Client: My target is a heme-binding protein from Marinobacter nauticus, possibly a single domain of it: MQLVQAAVAKAEALDLKIAVSLASPSGEVVAFVKMHGALLVSVEMSEIKARSAAGLGIDAEVTEKMLDSFPLRVRDGLLRTKSVCLVRGGLPIFYKGALVGGMGVSGGTEEQDLECARESLCSVPDFSTRPI

The starting design is a 94-residue minibinder: SNAEEAKVMVEVLKATLKKLEAMGGEEPKVVNVVVSEETARTAYSFFRKNQELFDDVNYIIFNFGAFDGSPPSVTLLVSRKGLKRLIEKAKAKA

The predicted pose of the binder on its target:
Amino acid sequence: MQLVQAAVAKAEALDLKIAVSLASPSGEVVAFVKMHGALLVSVEMSEIKARSAAGLGIDAEVTEKMLDSFPLRVRDGLLRTKSVCLVRGGLPIFYKGALVGGMGVSGGTEEQDLECARESLCSVPDFSTRPI
Amino acid sequence: SNAEEAKVMVEVLKATLKKLEAMGGEEPKVVNVVVSEETARTAYSFFRKNQELFDDVNYIIFNFGAFDGSPPSVTLLVSRKGLKRLIEKAKAKA
């Protein structure tokens, strides 16, 4: 599974211990990795980040901007679903221009988690974080 | 059940050990075992409930059927000694 292996390789280069989840657009986990030393909370957060990116087809920064336009009660309602996540480290997965899922990385800072996810998706042919 | 999940994981780990011993050496190695999706998901369920048993495994990967059509599998980065200890711990749960 090249995507998760690439994310792990980047985490090793950054001296991080991460968990990674890949989710389908239906929210189902389709692949998972845990490095020894990654925290239990990272396992859960990786799944939530992956599900949010997969279901919405956008990253957490775009999701946050979208939610900023909603009444607070709507924002809070959505965030309680575990299907919408504002913590960075999740990216949508496009394969040859079609949304196929989302990747969630957890275990470092938000910036480091996102870096692992970007390196993975940029390093494997035909995968991207955006439609063509 | 937890005992049935443990039995499934033990069979995956034994298949992993067979491959790892054929590779030789004492250092941790990456070992991939192709299994059914049902087996991969059952092993994942056992892992999620018993993560503390896996201290001797550098990382573990569960693939339930990836986007690229790769077959379901379980992959460990682990030494022969670490894997043998894990098998004994998993057997205790069966």
């Amino acid at each position: 599974m090249q995507l998760v292996q690439a994310a792990v390789a980047k985490a090793e280069a950054l001296d991080l211990k991460i968990a990674v989840s890949l989710a389908s657009p239906s929210g189902e986990v389709v692949a998972f990795v845990k490095m020894h030393g990654a925290l239990l909370v990272s396992v859960e957060m990786s799944e939530i980040k992956a599900r949010s990116a997969a279901g919405l087809g956008i990253d957490a920064e775009v999701t946050e901007k979208m939610l900023d336009s909603f009444p607070l009660r709507v924002r809070d309602g959505l965030l309680r679903t575990k299907s919408v996540c504002l913590v960075r480290g999740g990216l949508p997965i496009f394969y040859k221009g079609a949304l196929v899922g989302g990747m969630g990385v957890s275990g470092g800072t938000e910036e480091q988690d996102l870096e692992c996810a970007r390196e993975s998706l940029c390093s494997v042919p035909d995968f991207s974080t955006r439609p063509i | 059940s937890n005992a049935e999940e443990a039995k499934v994981m033990v069979e995956v780990l034994k298949a992993t050990l067979k491959k790892l011993e054929a590779m030789g050496g004492e250092e941790p190695k990456v070992v991939n075992v192709v299994v059914s999706e049902e087996t991969a998901r059952t092993a994942y369920s056992f892992f999620r409930k018993n993560q503390e048993l896996f201290d001797d495994v550098n990382y573990i990967i569960f693939n339930f059927g990836a986007f690229d059509g790769s077959p379901p599998s379980v992959t460990l980065l682990v030494s022969r000694k670490g894997l043998k200890r894990l098998i004994e711990k998993a057997k205790a749960k069966a």

How does it sit?

Consultant: Its second strand pairs with a target strand: binder N58, I60, F62 and the following loop's F64 make backbone hydrogen bonds to target H36, K34, F32 and V30. Its second helix lies over target F32, K34, V43 and E47, while binder F67 reaches a hydrophobic patch. All structures and binding effects here are a prediction model's estimates, and none is measured.

Client: The first candidate is F67Y. That phenylalanine rests against target L22, V30, I93, V100 and G101.

Consultant: Predicted affinity is about the same, so F67 stays. Tyrosine adds target L3, F127 and a hydrogen bond to the A23 backbone, but burying a hydroxyl may offset these gains.

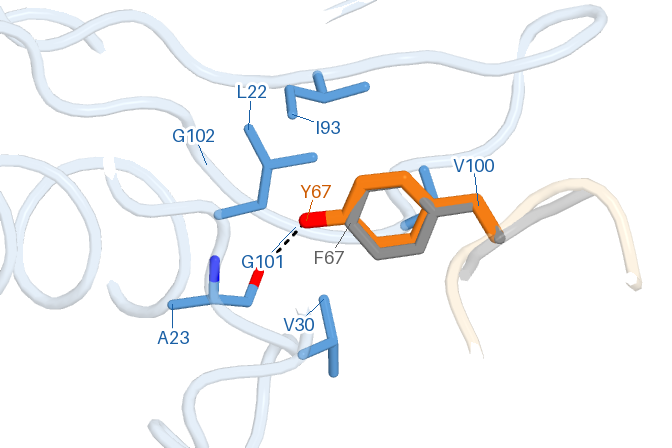
F67Y near target A23, V30 and I93, with the old side chain gray, the new one orange and target residues blue. Dashes in these pictures mark polar contacts in a single prediction; the discussion ignores those that don't recur across predictions.

Client: What about R41D? The arginine hydrogen-bonds to the backbone of target V29.

Consultant: The calculation disfavors it. Aspartate makes no lasting contact, probably because it is short and cannot donate that bond.

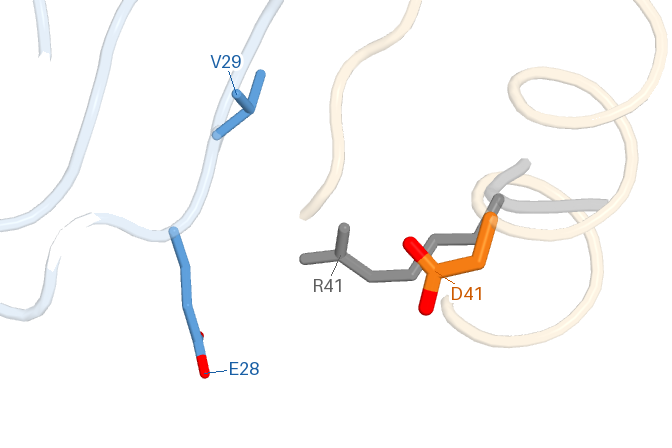
R41D beside target E28 and V29.

Client: And I60F+F64Y? I60 pairs with target K34, while F64 pairs with V30 and touches V29 and V30.

Consultant: Predicted affinity is far lower. F60 meets target V4 and V33 but loses its backbone bond, and Y64 trades V29 for E28. Strand pairing may suffer, though neither change can be blamed alone.

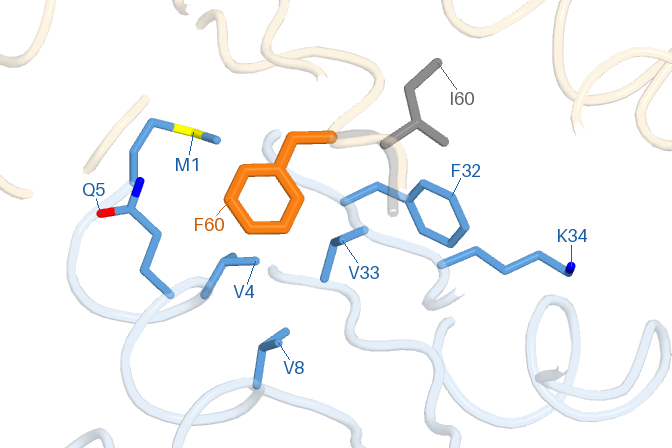
I60F beside target V4, V33 and K34.

Client: Back in the hydrophobic patch, what does F67I do?

Consultant: It is favored by the calculation and becomes the parent sequence. Isoleucine keeps most contacts, exchanging target G101 for F127, which binder D68 now touches too. An aliphatic side chain may fit here better than a ring.

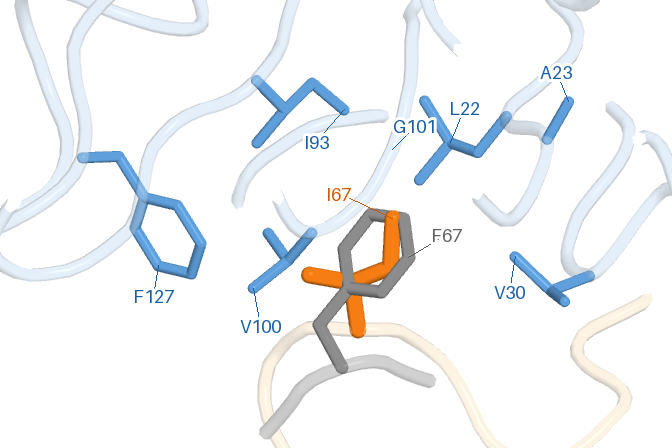
F67I among target V30, I93, V100 and F127.

Client: M23L changes a first-helix residue with no regular target contact.

Consultant: The predicted effect is neutral, and M23 stays. Leucine is likewise out of contact.

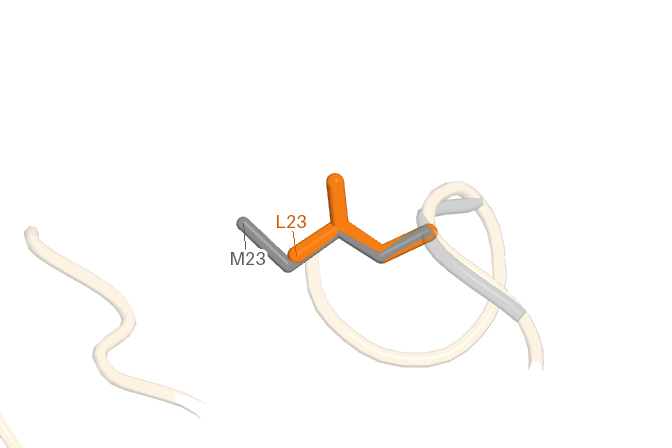
M23L, with no target residue near enough to draw.

Client: How about R48N? R48 lies against target V43 and forms a salt bridge with E47.

Consultant: That is expected to be a weaker binder. Asparagine loses both contacts, presumably lacking the reach and the charge.

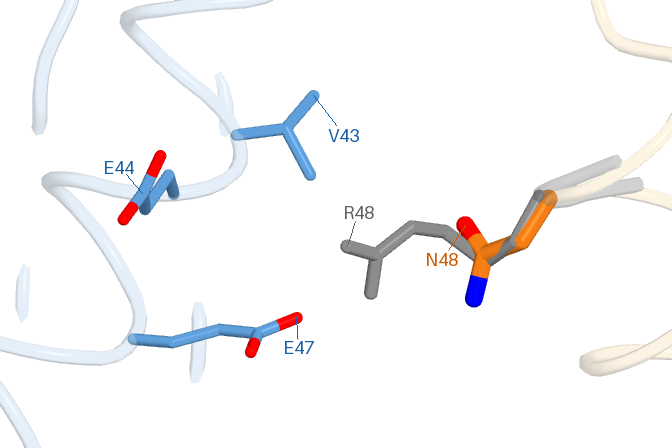
R48N near target V43 and E47.

Client: What of V57Y, where a loop valine only grazes target H36?

Consultant: Predicted affinity is higher, making this the parent sequence. Tyrosine settles against H36 and hydrogen-bonds to target K34, while binder D55 now bonds to H36 through its backbone. The longer side chain seems to span a gap.

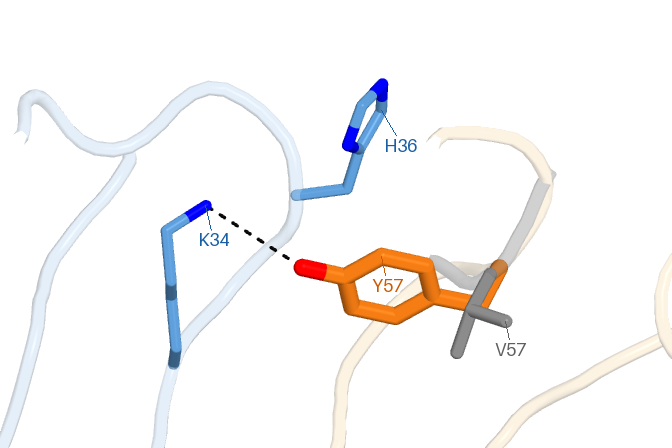
V57Y beside target K34 and H36.

Client: F64K replaces the ring lying on target V29 and V30.

Consultant: The calculation strongly disfavors it. Lysine keeps those contacts and adds a bond to the V29 backbone, but binder R41 loses its own bond there. A charge is probably costly against these valines.

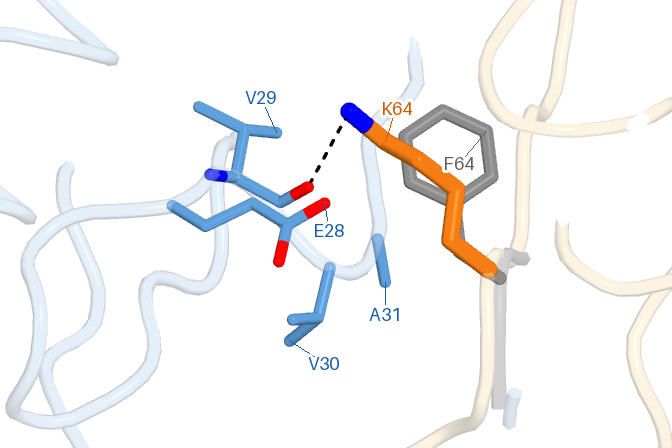
F64K beside target V29 and V30.

Client: And M9Q+N63R? M9 makes no consistent contact, and N63 touches target M1.

Consultant: The predicted effect is positive, and both enter the parent sequence. R63 lies against target Q2 and hydrogen-bonds to it, while binder D68 shifts its hydrogen bond from the backbone of target M1 to that of L3. Q9 touches nothing steadily, so R63 is the likelier contributor, but neither is assessed alone.

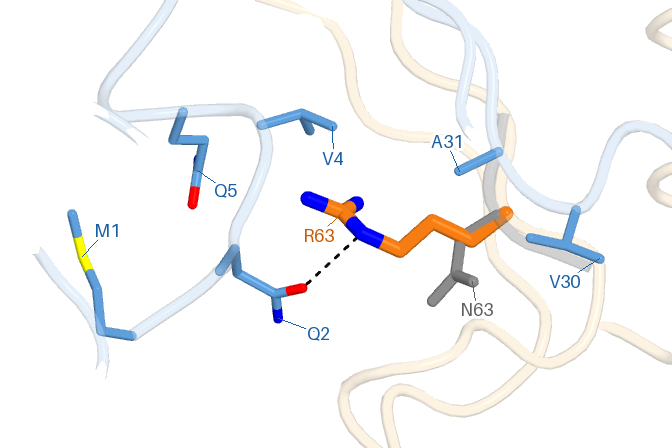
N63R near target M1 and Q2.

Client: What about F54M+F62M? F54 brushes target H36, and F62 pairs with F32.

Consultant: This is expected to be a much weaker binder. M54 has no stable contact, and M62 touches target M1 but loses the pairing. Binder Y57 and R63 also lose their hydrogen bonds. The interface may loosen broadly, though the two changes' shares are unclear.

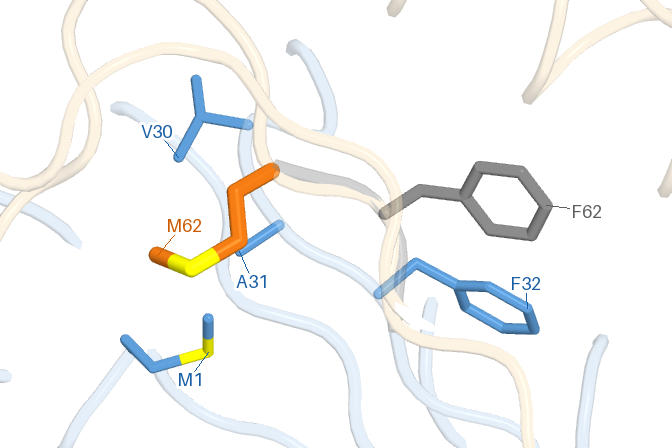
F62M near target M1 and F32.

Client: F64I puts another side chain against target V29 and V30.

Consultant: Predicted affinity is essentially unchanged, so F64 remains. Isoleucine gives up V29 but keeps its packing and backbone bond with V30. Nonpolar character seems to matter more than the ring.

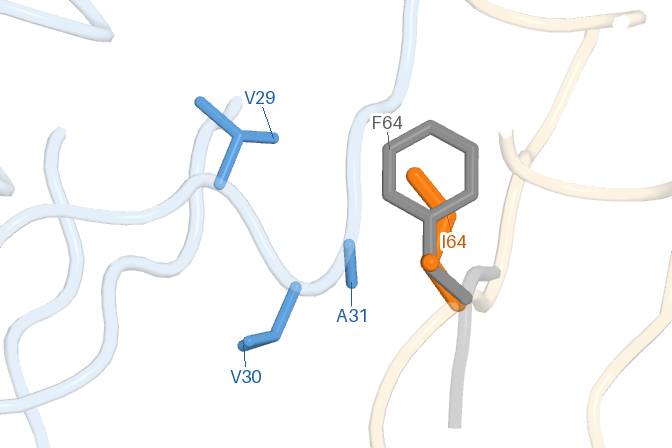
F64I beside target V29 and V30.

Client: And F62V alone, where the backbone pairs with target F32?

Consultant: The predicted effect is strongly negative. Valine merely skims target V30, A31 and F32, and the pairing disappears, as with methionine. The phenylalanine ring may hold the strand in position, even though its main contact is through the backbone.

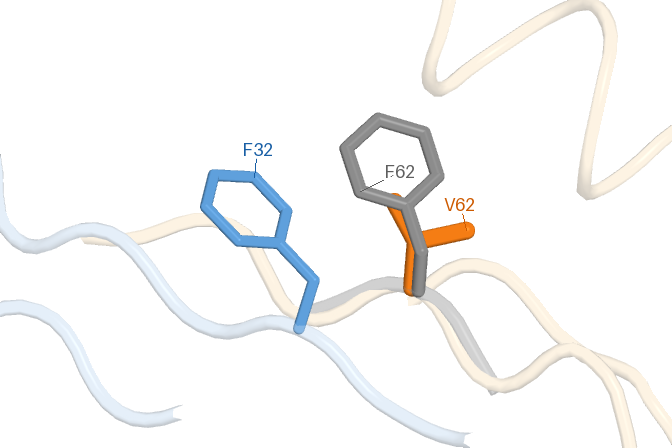
F62V beside target F32.

Client: Y57F changes the tyrosine that rests on target H36 and bonds to K34.

Consultant: Predicted affinity is lower. The ring still meets H36, but the K34 bond is gone, suggesting that the hydroxyl contributes.

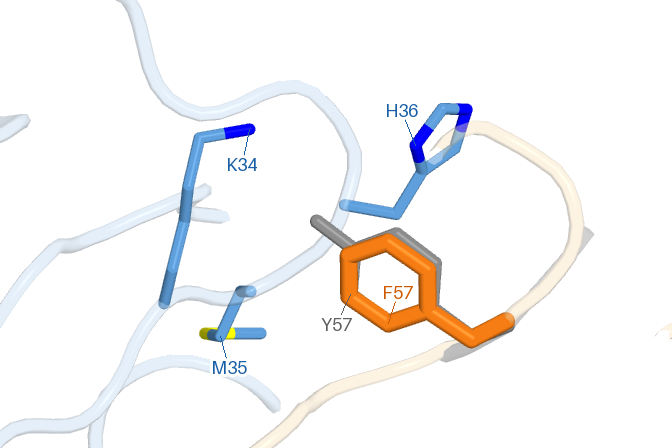
Y57F beside target K34 and H36.

Client: What about I67M? In this parent sequence, isoleucine touches target I93 and V100.

Consultant: The calculation has no real preference, and I67 stays. Methionine also reaches target L3, V30 and F127, without predicted gain. Either aliphatic residue appears to suit the patch.

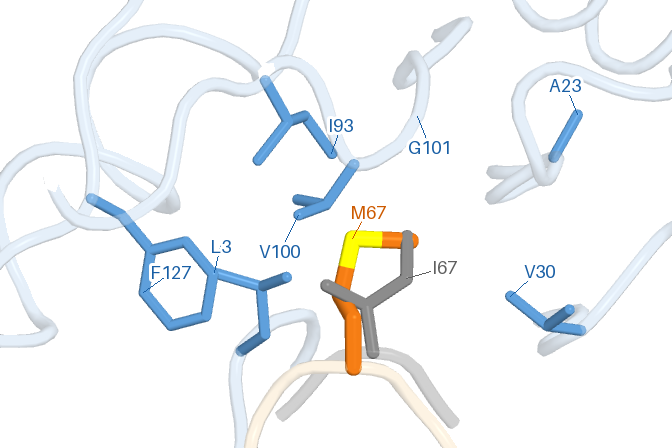
I67M among target L3, I93, V100 and F127.

Client: How does R41N fare? The arginine now only brushes target E28 and V29.

Consultant: Predicted affinity is much lower. Asparagine has no persistent contact, and binder R63 and D68 lose their bonds to target Q2 and L3. Arginine may help through its charge near E28, but its slight contacts don't explain so large a drop.

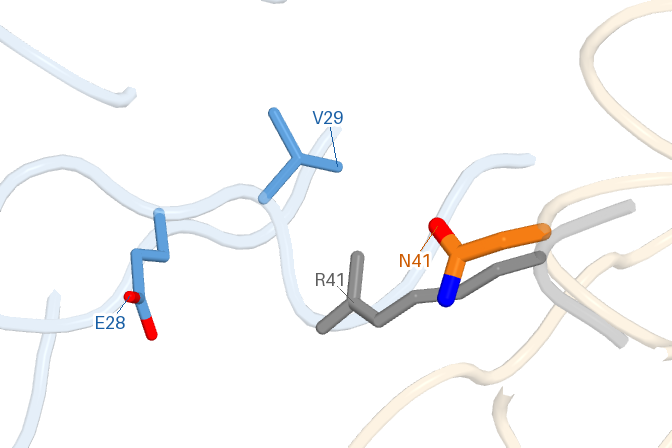
R41N near target E28 and V29.

Client: And Y44R+I60V? Y44 lies on target F32, and I60 pairs with K34.

Consultant: The pair is strongly disfavored by the calculation. Both contacts survive, but binder R48 loses its packing on target F32 and V43, and R63 its bond to Q2. R44 might repel nearby R48, or valine might support the strand less well; the effects cannot be separated.

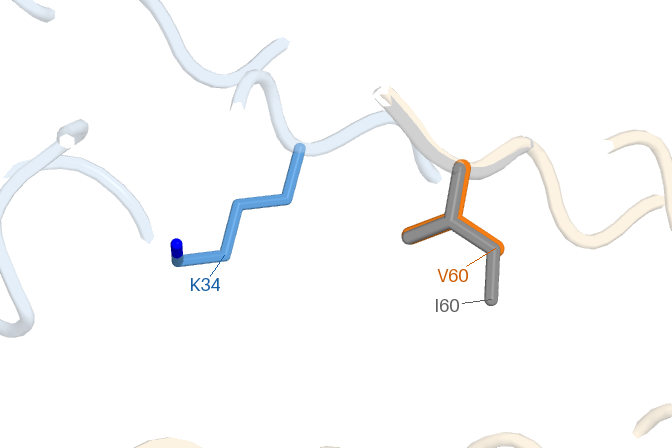
I60V beside target K34.

Client: What does Y57N do to the tyrosine's contacts with target K34 and H36?

Consultant: The predicted effect is strongly negative. Asparagine offers only a backbone bond to H36. It fares worse than phenylalanine, suggesting that both ring and hydroxyl count.

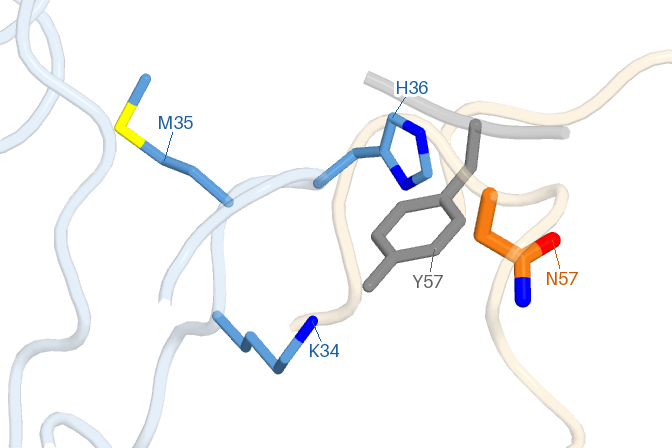
Y57N beside target K34 and H36.

Client: And R41Y, again replacing that light touch on target E28 and V29?

Consultant: It is expected to be a weaker binder. Tyrosine finds no steady contact, and binder R63 loses its bond to target Q2. All three replacements remove the positive charge, which may be their shared problem.

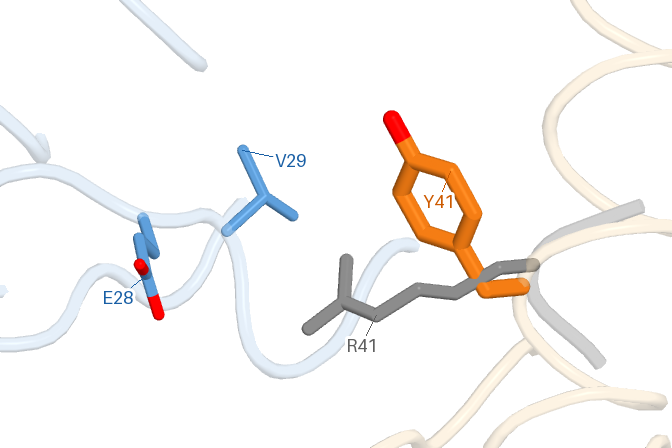
R41Y near target E28 and V29.

Client: Which design comes out best?

Consultant: The one carrying M9Q+V57Y+N63R+F67I, with a confidently modelled interface and far higher predicted affinity than the start: SNAEEAKVQVEVLKATLKKLEAMGGEEPKVVNVVVSEETARTAYSFFRKNQELFDDYNYIIFRFGAIDGSPPSVTLLVSRKGLKRLIEKAKAKA

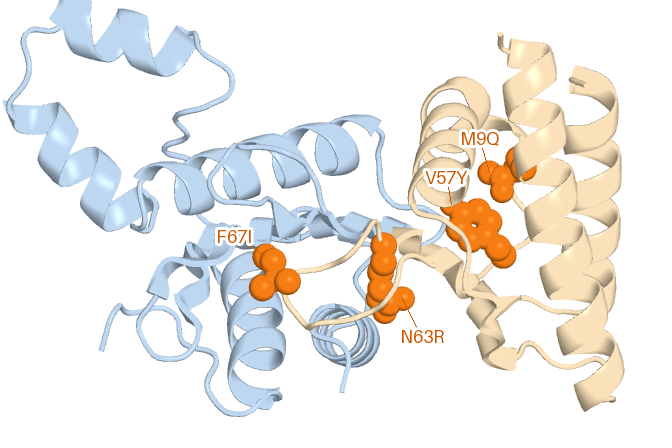
The final complex, with the target pale blue, the binder pale orange and the changed side chains as orange spheres.

Client: So what does this target want from a binder?

Consultant: The predictions favor unbroken backbone pairing along target V30 to H36, through binder positions 58, 60, 62 and 64. They favor phenylalanine at 62, a nonpolar residue at 64, and isoleucine or methionine at 67, facing target I93 and V100. Around that core, they favor tyrosine at 57 for target K34 and H36, arginine at 48 for E47, arginine at 41 near E28, and probably arginine at 63 for Q2. Binder Y44 and I60 are safest kept, although they are changed only in pairs.

They argue against lysine at 64, losing the ring at 62, stripping the hydroxyl or ring from 57, and removing the positive charge at 41 or 48. Extra contacts alone do not ensure higher predicted affinity.